A nanobody against Maturase K, substitution by substitution

A loop phenylalanine was the landmark of this site on Maturase K from Rotaria sp. Silwood1, with several side chains of the starting nanobody gathered around its ring. The target sequence may represent just one domain. All structures and effects described here came from a model's predictions, and none was measured.

Target: MNDKIPFEHKLFNVISEDFPFLEFLRICNHYSPKTKEHSLTLITFPYLTLLDLQDAHDDYAELFLLKKNVHLPRLLNLSVQYKSLITITNNFTNDAMDLNSSKLKSLCVCQPFVSPENFHEYFPLL

Starting nanobody: QVQLVESGGGSVQAGGSLRLSCAASGSIYDIVLMAWFRQAPGKGREGVAVIGDVIGYADAVKGRFTISQDNAKNTLYLQMNSLKPEDTAMYYCAAGSRKRLDGNYRRGNSFEYWGQGTQVTVSS

Predicted starting complex, target first:
Amino acid sequence: MNDKIPFEHKLFNVISEDFPFLEFLRICNHYSPKTKEHSLTLITFPYLTLLDLQDAHDDYAELFLLKKNVHLPRLLNLSVQYKSLITITNNFTNDAMDLNSSKLKSLCVCQPFVSPENFHEYFPLL
Amino acid sequence: QVQLVESGGGSVQAGGSLRLSCAASGSIYDIVLMAWFRQAPGKGREGVAVIGDVIGYADAVKGRFTISQDNAKNTLYLQMNSLKPEDTAMYYCAAGSRKRLDGNYRRGNSFEYWGQGTQVTVSS
């Protein structure tokens, strides 16, 4: 039986070190990590342009889209679930400068949602 | 113990295609990531693509290479299209166990199982 196993945050540090030129990453893990400890080391994917989180637990969206956790200087295209947007923005109340969202040219959300008035603060190029 | 055996390498002209296979056997239950790496003459080994509950591609191969796996056959594939002379390298299949990847026991080597490699040569 193919049981799903959660990915811990340090796995992504391993991926970033072994694949430093990664341009595309899709995460399909539906299980919340056992630990959500912030790394002392900032994880960097300097060439990542497309991140697909449509089939991922929203904890992975929180990991990747908060600048304190992961540096994504070239991120242009994002696919996420609506509830992940709520989580990473704290229901659109947090500081948009804390997110890896400022250069996004494409945002795909798998569910209908009503954009808040301050949506542009988080996604200025959409 | 896990054994990995690559096949499908060869010579092809630029613009051509090849499909690499990696047959995995042994104690494969704990494998959580598989990947293709390559090493060109005089260069270091570099990661090309990774698969598991993730899929990722390096910039140099995105849009041209596709990683996939067939769990019924315990086989990893790399479909390589639009090949360029720069793709000439020895290609290695690699696998990482949950124990190794969750642990912090060794620096700089996250994949503990490796094949012996298969040569891909792309002529202009």

Numbering runs sequentially along each chain, not by an antibody scheme. The landmark, target F19, met binder A35, F37, V50 and F111. The binder's CDR2 loop made backbone hydrogen bonds along target F21 to C28, while CDR3 lay against the helical residues K10, L11, V14 and D18. Each variant was compared with the template, meaning the best design up to that point.

The first variant was D53->K in CDR2, where the aspartate had touched target F7 and N29 and shared a backbone hydrogen bond with C28. Computed binding went up, and this became the template. Lysine kept those contacts, added a backbone bond to target N29, and packed against C28 and D3. A positive side chain probably suited the neighborhood of acidic D3 better than a negative one.

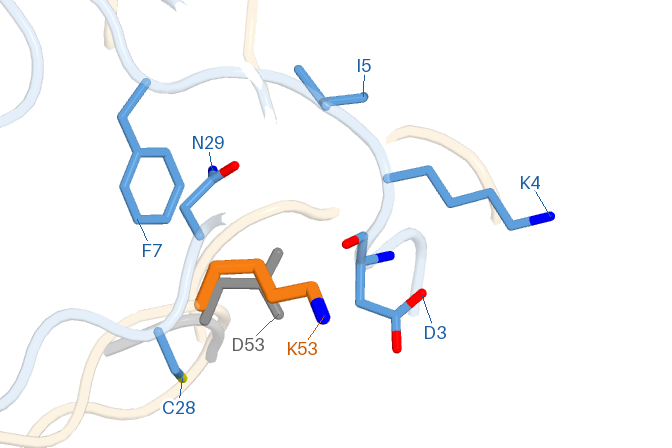
D53->K near target D3, F7, C28 and N29, with the old side chain gray, the new one orange and target residues blue. Dashes in these pictures mark polar contacts in a single prediction; the text counts only contacts that most of the models share.

I31->Y/G56->S changed a CDR1 isoleucine that contacted target M1 and N2, and a CDR2 glycine that grazed target L22, F24 and L25. The variant was far less likely to bind, by the model, and could not be placed reliably. Even serine may have crowded the target strand, but the tyrosine could equally have been responsible.

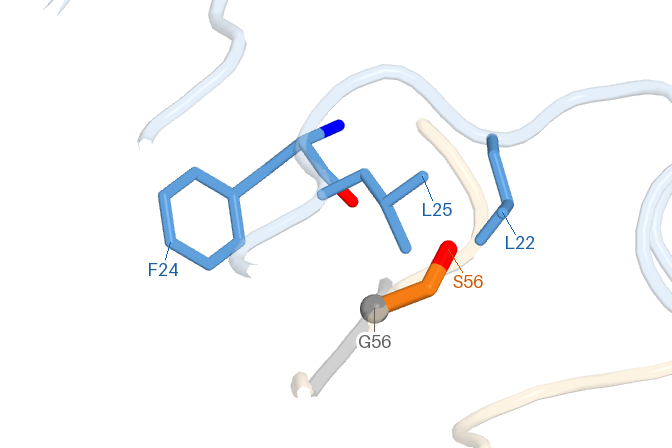
G56->S overlaid on the template's pose, beside target L22, F24 and L25.

In G52->I/A58->K, both CDR2 residues had made only glancing contact, the glycine with target C28 and the alanine with F21, L22 and E23. Predicted binding weakened sharply, and no trustworthy complex emerged. Perhaps one or both positions lacked room for a large side chain so near the paired backbones.

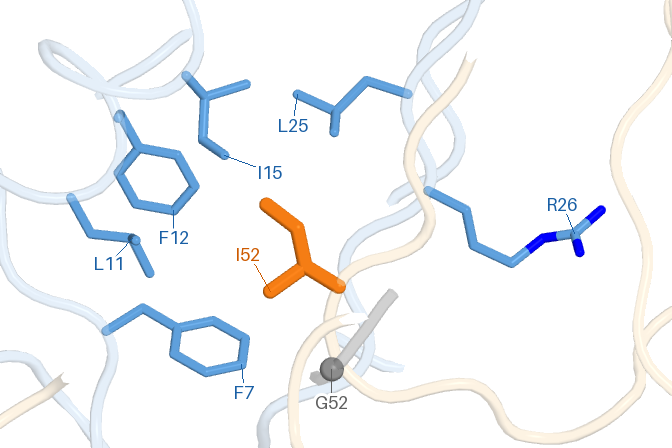
G52->I with target F7, L11, F12, I15, L25 and R26.

L101->I altered a CDR3 leucine resting on target L11 and V14. Computed binding stayed about level, and the template was retained. Isoleucine held L11 but not V14, so this greasy helical surface seemed to tolerate either shape.

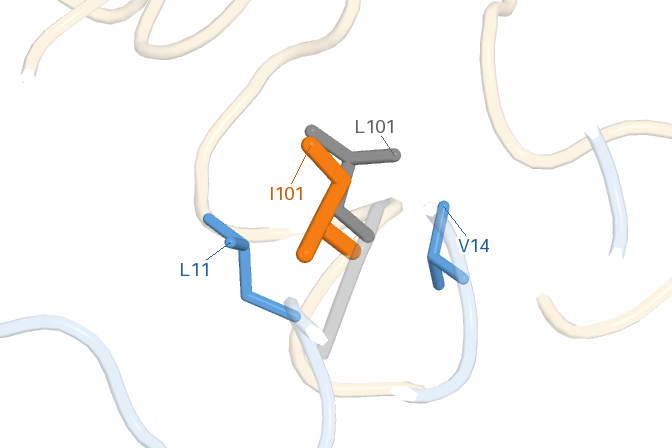
L101->I against target L11 and V14.

Next came L33->I/I55->M. The CDR1 leucine had packed against target L11 and I15, and the CDR2 isoleucine had a backbone bond to target R26. The pair underperformed in silico. Methionine preserved the bond, whereas binder I33 only brushed target M1 and L11. Lost hydrophobic packing at 33 was a plausible cause, though it was not tested separately.

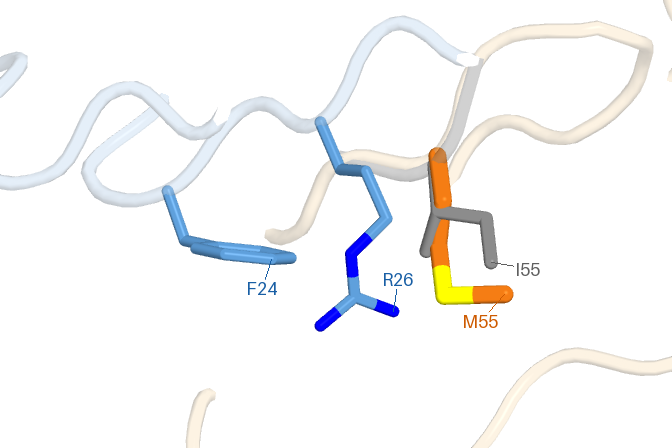
I55->M beside target F24 and R26.

I55->T/G56->E replaced that same isoleucine and the adjacent glycine, which sat lightly against target L22, F24 and L25. Computed binding fell steeply, leaving no dependable pose. Glutamate may have forced bulk and charge against a hydrophobic strand. Both variants that gave up G56 fared very badly, although each included another substitution.

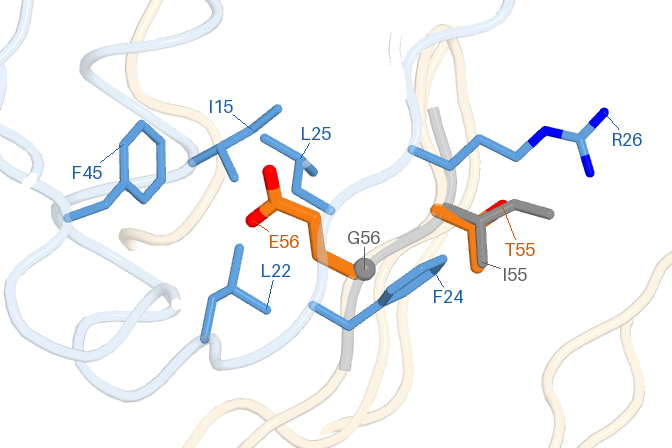
I55->T/G56->E superimposed on the template's pose, near target L22, F24, L25 and R26.

Within CDR3, L101->P/Y105->F exchanged the leucine on target L11 and V14 and a tyrosine that just reached V14. By the model, this variant was less likely to bind and was set aside. Phenylalanine settled onto V14, but proline made no lasting contact, and binder A35 left target F19. Proline may have cost helix packing or distorted the loop.

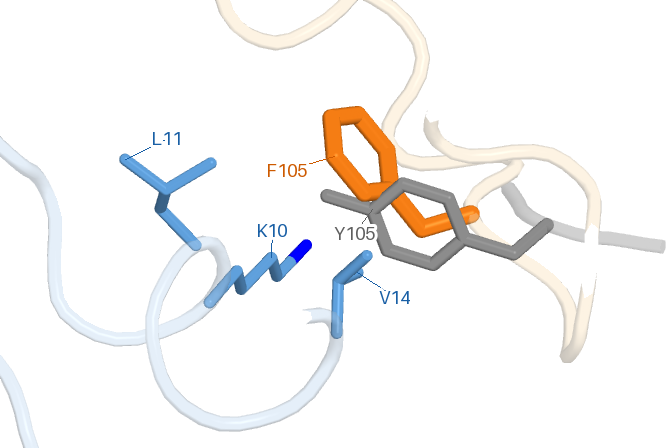
Y105->F with target K10, L11 and V14.

Y29->S/S110->G involved a CDR1 tyrosine lying on target N2 and a CDR3 serine that touched target V14 and hydrogen-bonded to D18. The pair was predicted to strengthen binding and was carried forward. Both new residues made little or no contact, while binder D102 regained a backbone bond to target K10 that it had in the starting design. Smaller residues may have let the loops settle differently, but neither could be credited alone.

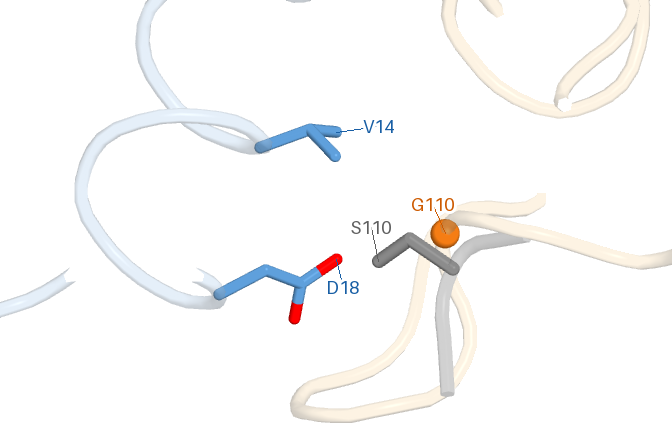
S110->G near target V14 and D18.

Y57->L replaced a CDR2 tyrosine that packed against target F24 and made backbone bonds to E23 and F24. Computed binding went down, so tyrosine stayed. Leucine kept all these contacts, which left the decline unexplained; possibly an aromatic ring fitted F24 better.

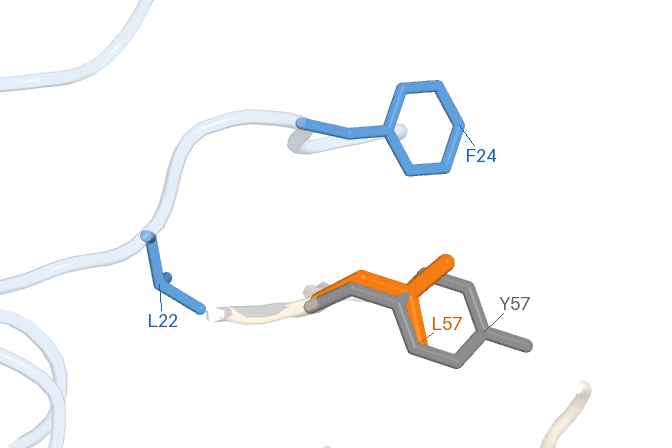
Y57->L beside target L22 and F24.

L101->I/N109->E changed the leucine, now resting on target V14, and a CDR3 asparagine at the edge of target D18. The prediction hardly moved, and the template stood. Isoleucine reached target K10, L11 and V14, while glutamate found no stable partner. Wider contact was evidently not sufficient for a gain.

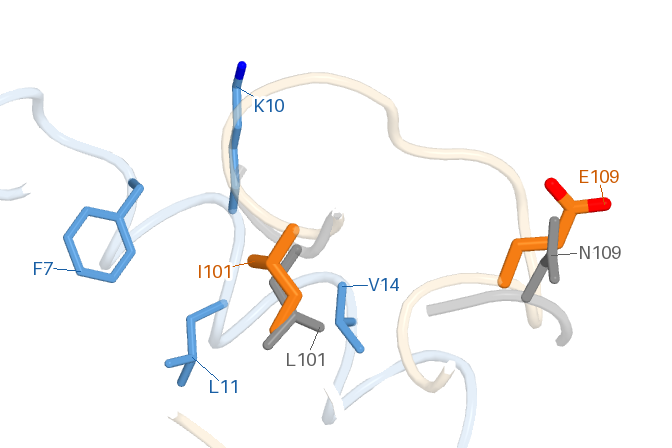
L101->I/N109->E, shown with target F7, K10, L11 and V14.

L101->I/G108->K combined the same leucine substitution with one at a CDR3 glycine whose backbone bonded to target D18. This variant outperformed in silico and took over as template. Isoleucine spanned target F7, K10, L11 and V14, lysine lay against E17, and binder Y105 gained contacts with target I5, K10 and N13. Since L101->I had been neutral before, lysine near the acidic end of the helix may have mattered, alone or together with isoleucine.

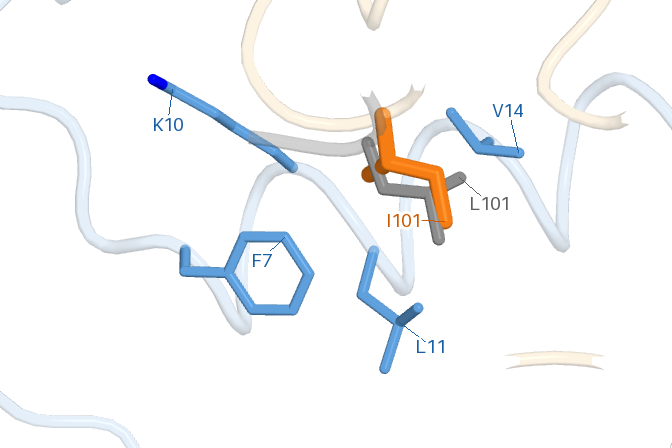
L101->I among target F7, K10, L11 and V14.

I55->Y singled out the CDR2 residue whose backbone bonded to target R26. The substitution was predicted to weaken binding greatly. Tyrosine kept that bond and packed against target R26 and C28, but binder R98 lost target F7, and binder I101 lost both F7 and K10. The ring may have shifted the binder at the expense of CDR3.

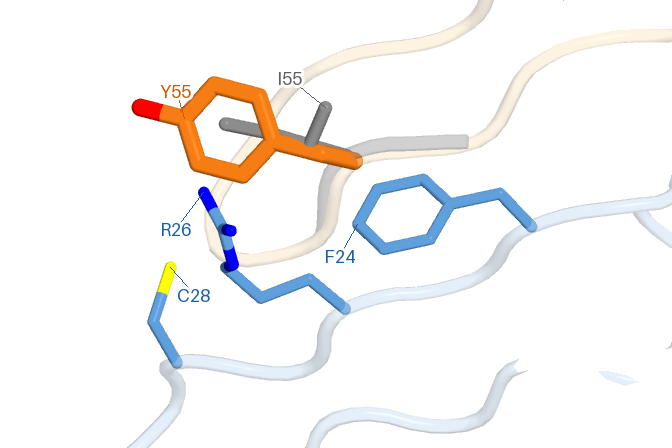
I55->Y with target F24, R26 and C28.

V54->A/R98->T shortened a CDR2 valine packed against target F12 and I27, and a CDR3 arginine leaning on target F7. The result underperformed in silico. Alanine touched F7 and I27 but not F12, threonine had no consistent contact, and binder I101 lost most of its hold on the helix. Either shortening could have left the hydrophobic surface poorly covered.

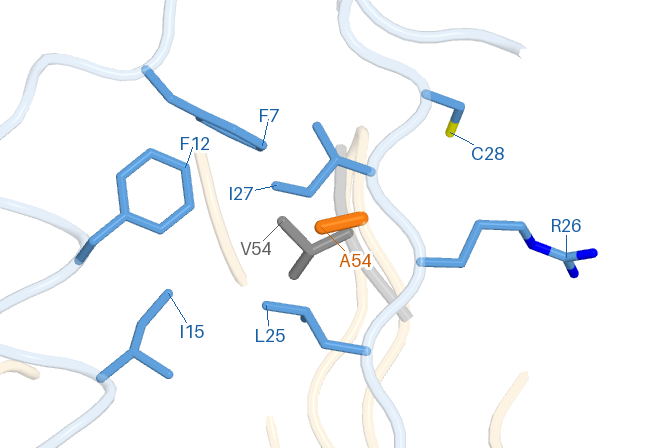
V54->A amid target F7, F12, I15, L25 and I27.

In CDR3, G103->R/Y105->V replaced a glycine skimming target M1 and a tyrosine that hydrogen-bonded to target D3 and N13 and packed against I5 and K10. Computed binding was essentially unchanged, and the template remained. Neither new residue engaged the target persistently, so the tyrosine's contacts may have been worth less than they appeared.

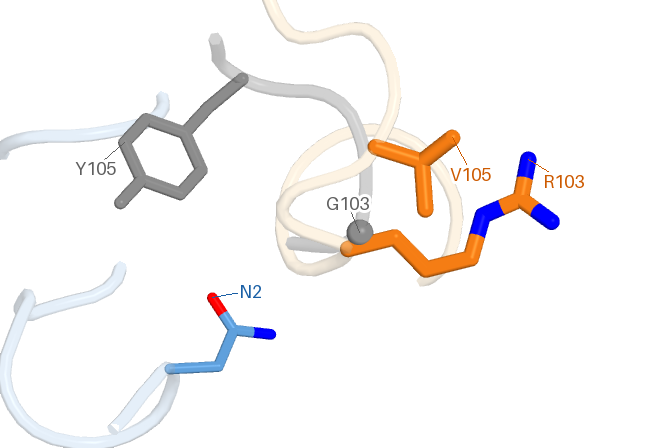
G103->R/Y105->V near target N2, with the template overlaid on the variant's pose.

D102->E lengthened a CDR3 aspartate that touched target F7 and held K10 through a salt bridge and a backbone bond. The variant was about as likely to bind, by the model, and was not adopted. Glutamate retained F7 and the salt bridge, lost the backbone bond and approached the like-charged target D3. Either acid apparently served K10.

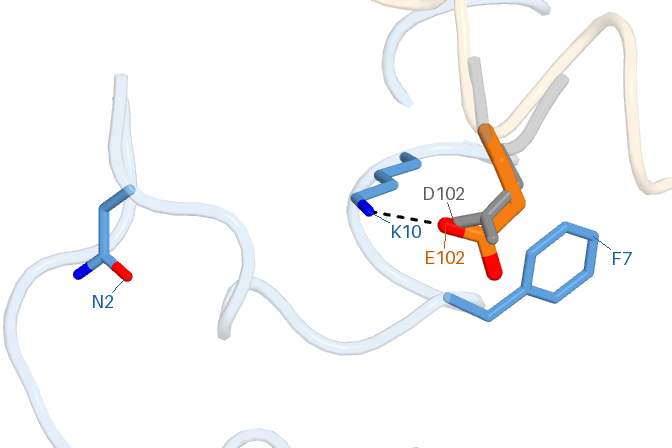
D102->E with target N2, F7 and K10.

K53->L/I55->T changed two CDR2 residues, the lysine having backbone bonds to target C28 and N29 and the isoleucine one to R26. Computed binding dropped. Threonine kept its bond, and leucine packed against target F7 and L11 but lost N29. Binder K108 also left target E17. Losing the N29 bond may have hurt, but every variant altering I55 had also fared worse.

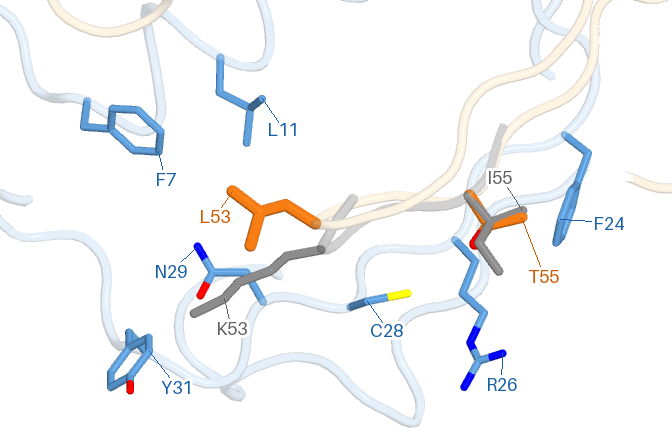
K53->L/I55->T near target F7, L11, R26, C28 and N29.

The best design overall carried Y29->S/D53->K/L101->I/G108->K/S110->G. It was far more likely to bind than the starting nanobody, by the model, and its interface was predicted with confidence.

Final nanobody: QVQLVESGGGSVQAGGSLRLSCAASGSISDIVLMAWFRQAPGKGREGVAVIGKVIGYADAVKGRFTISQDNAKNTLYLQMNSLKPEDTAMYYCAAGSRKRIDGNYRRKNGFEYWGQGTQVTVSS

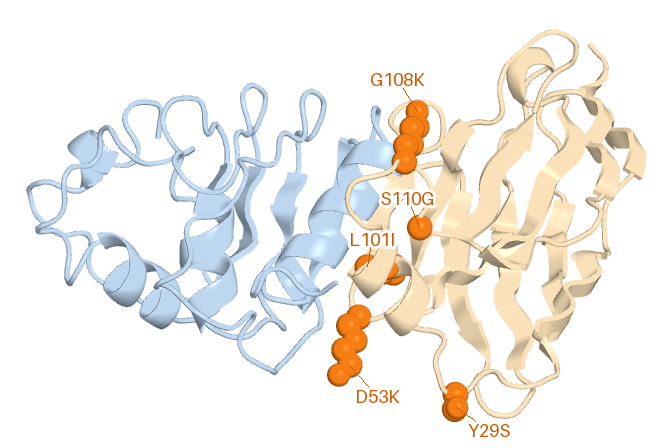
The whole final complex, with the target pale blue, the binder pale orange and side chains that differ from the start as orange spheres.

The predictions favored a binder whose CDR2 backbone paired with the target from F21 to N29, with lysine at binder position 53, isoleucine at 55 and tyrosine at 57. Hydrophobic side chains covered the rest of the core: binder A35, F37, V50 and F111 around target F19, binder L33 and V54 on target L11, F12, I15 and I27, and leucine or isoleucine at 101 on the helix. At the rim, the favored design offered an acid at 102 to target K10 and lysine at 108 to target E17, while binder 103, 105 and 109 appeared more tolerant.

The clearest things to avoid were tyrosine at binder 55 and leucine at 57. On the weaker evidence of paired substitutions, the predictions also argued against enlarging binder G52, G56 or A58, shortening V54 or R98, replacing L33, or placing proline at 101.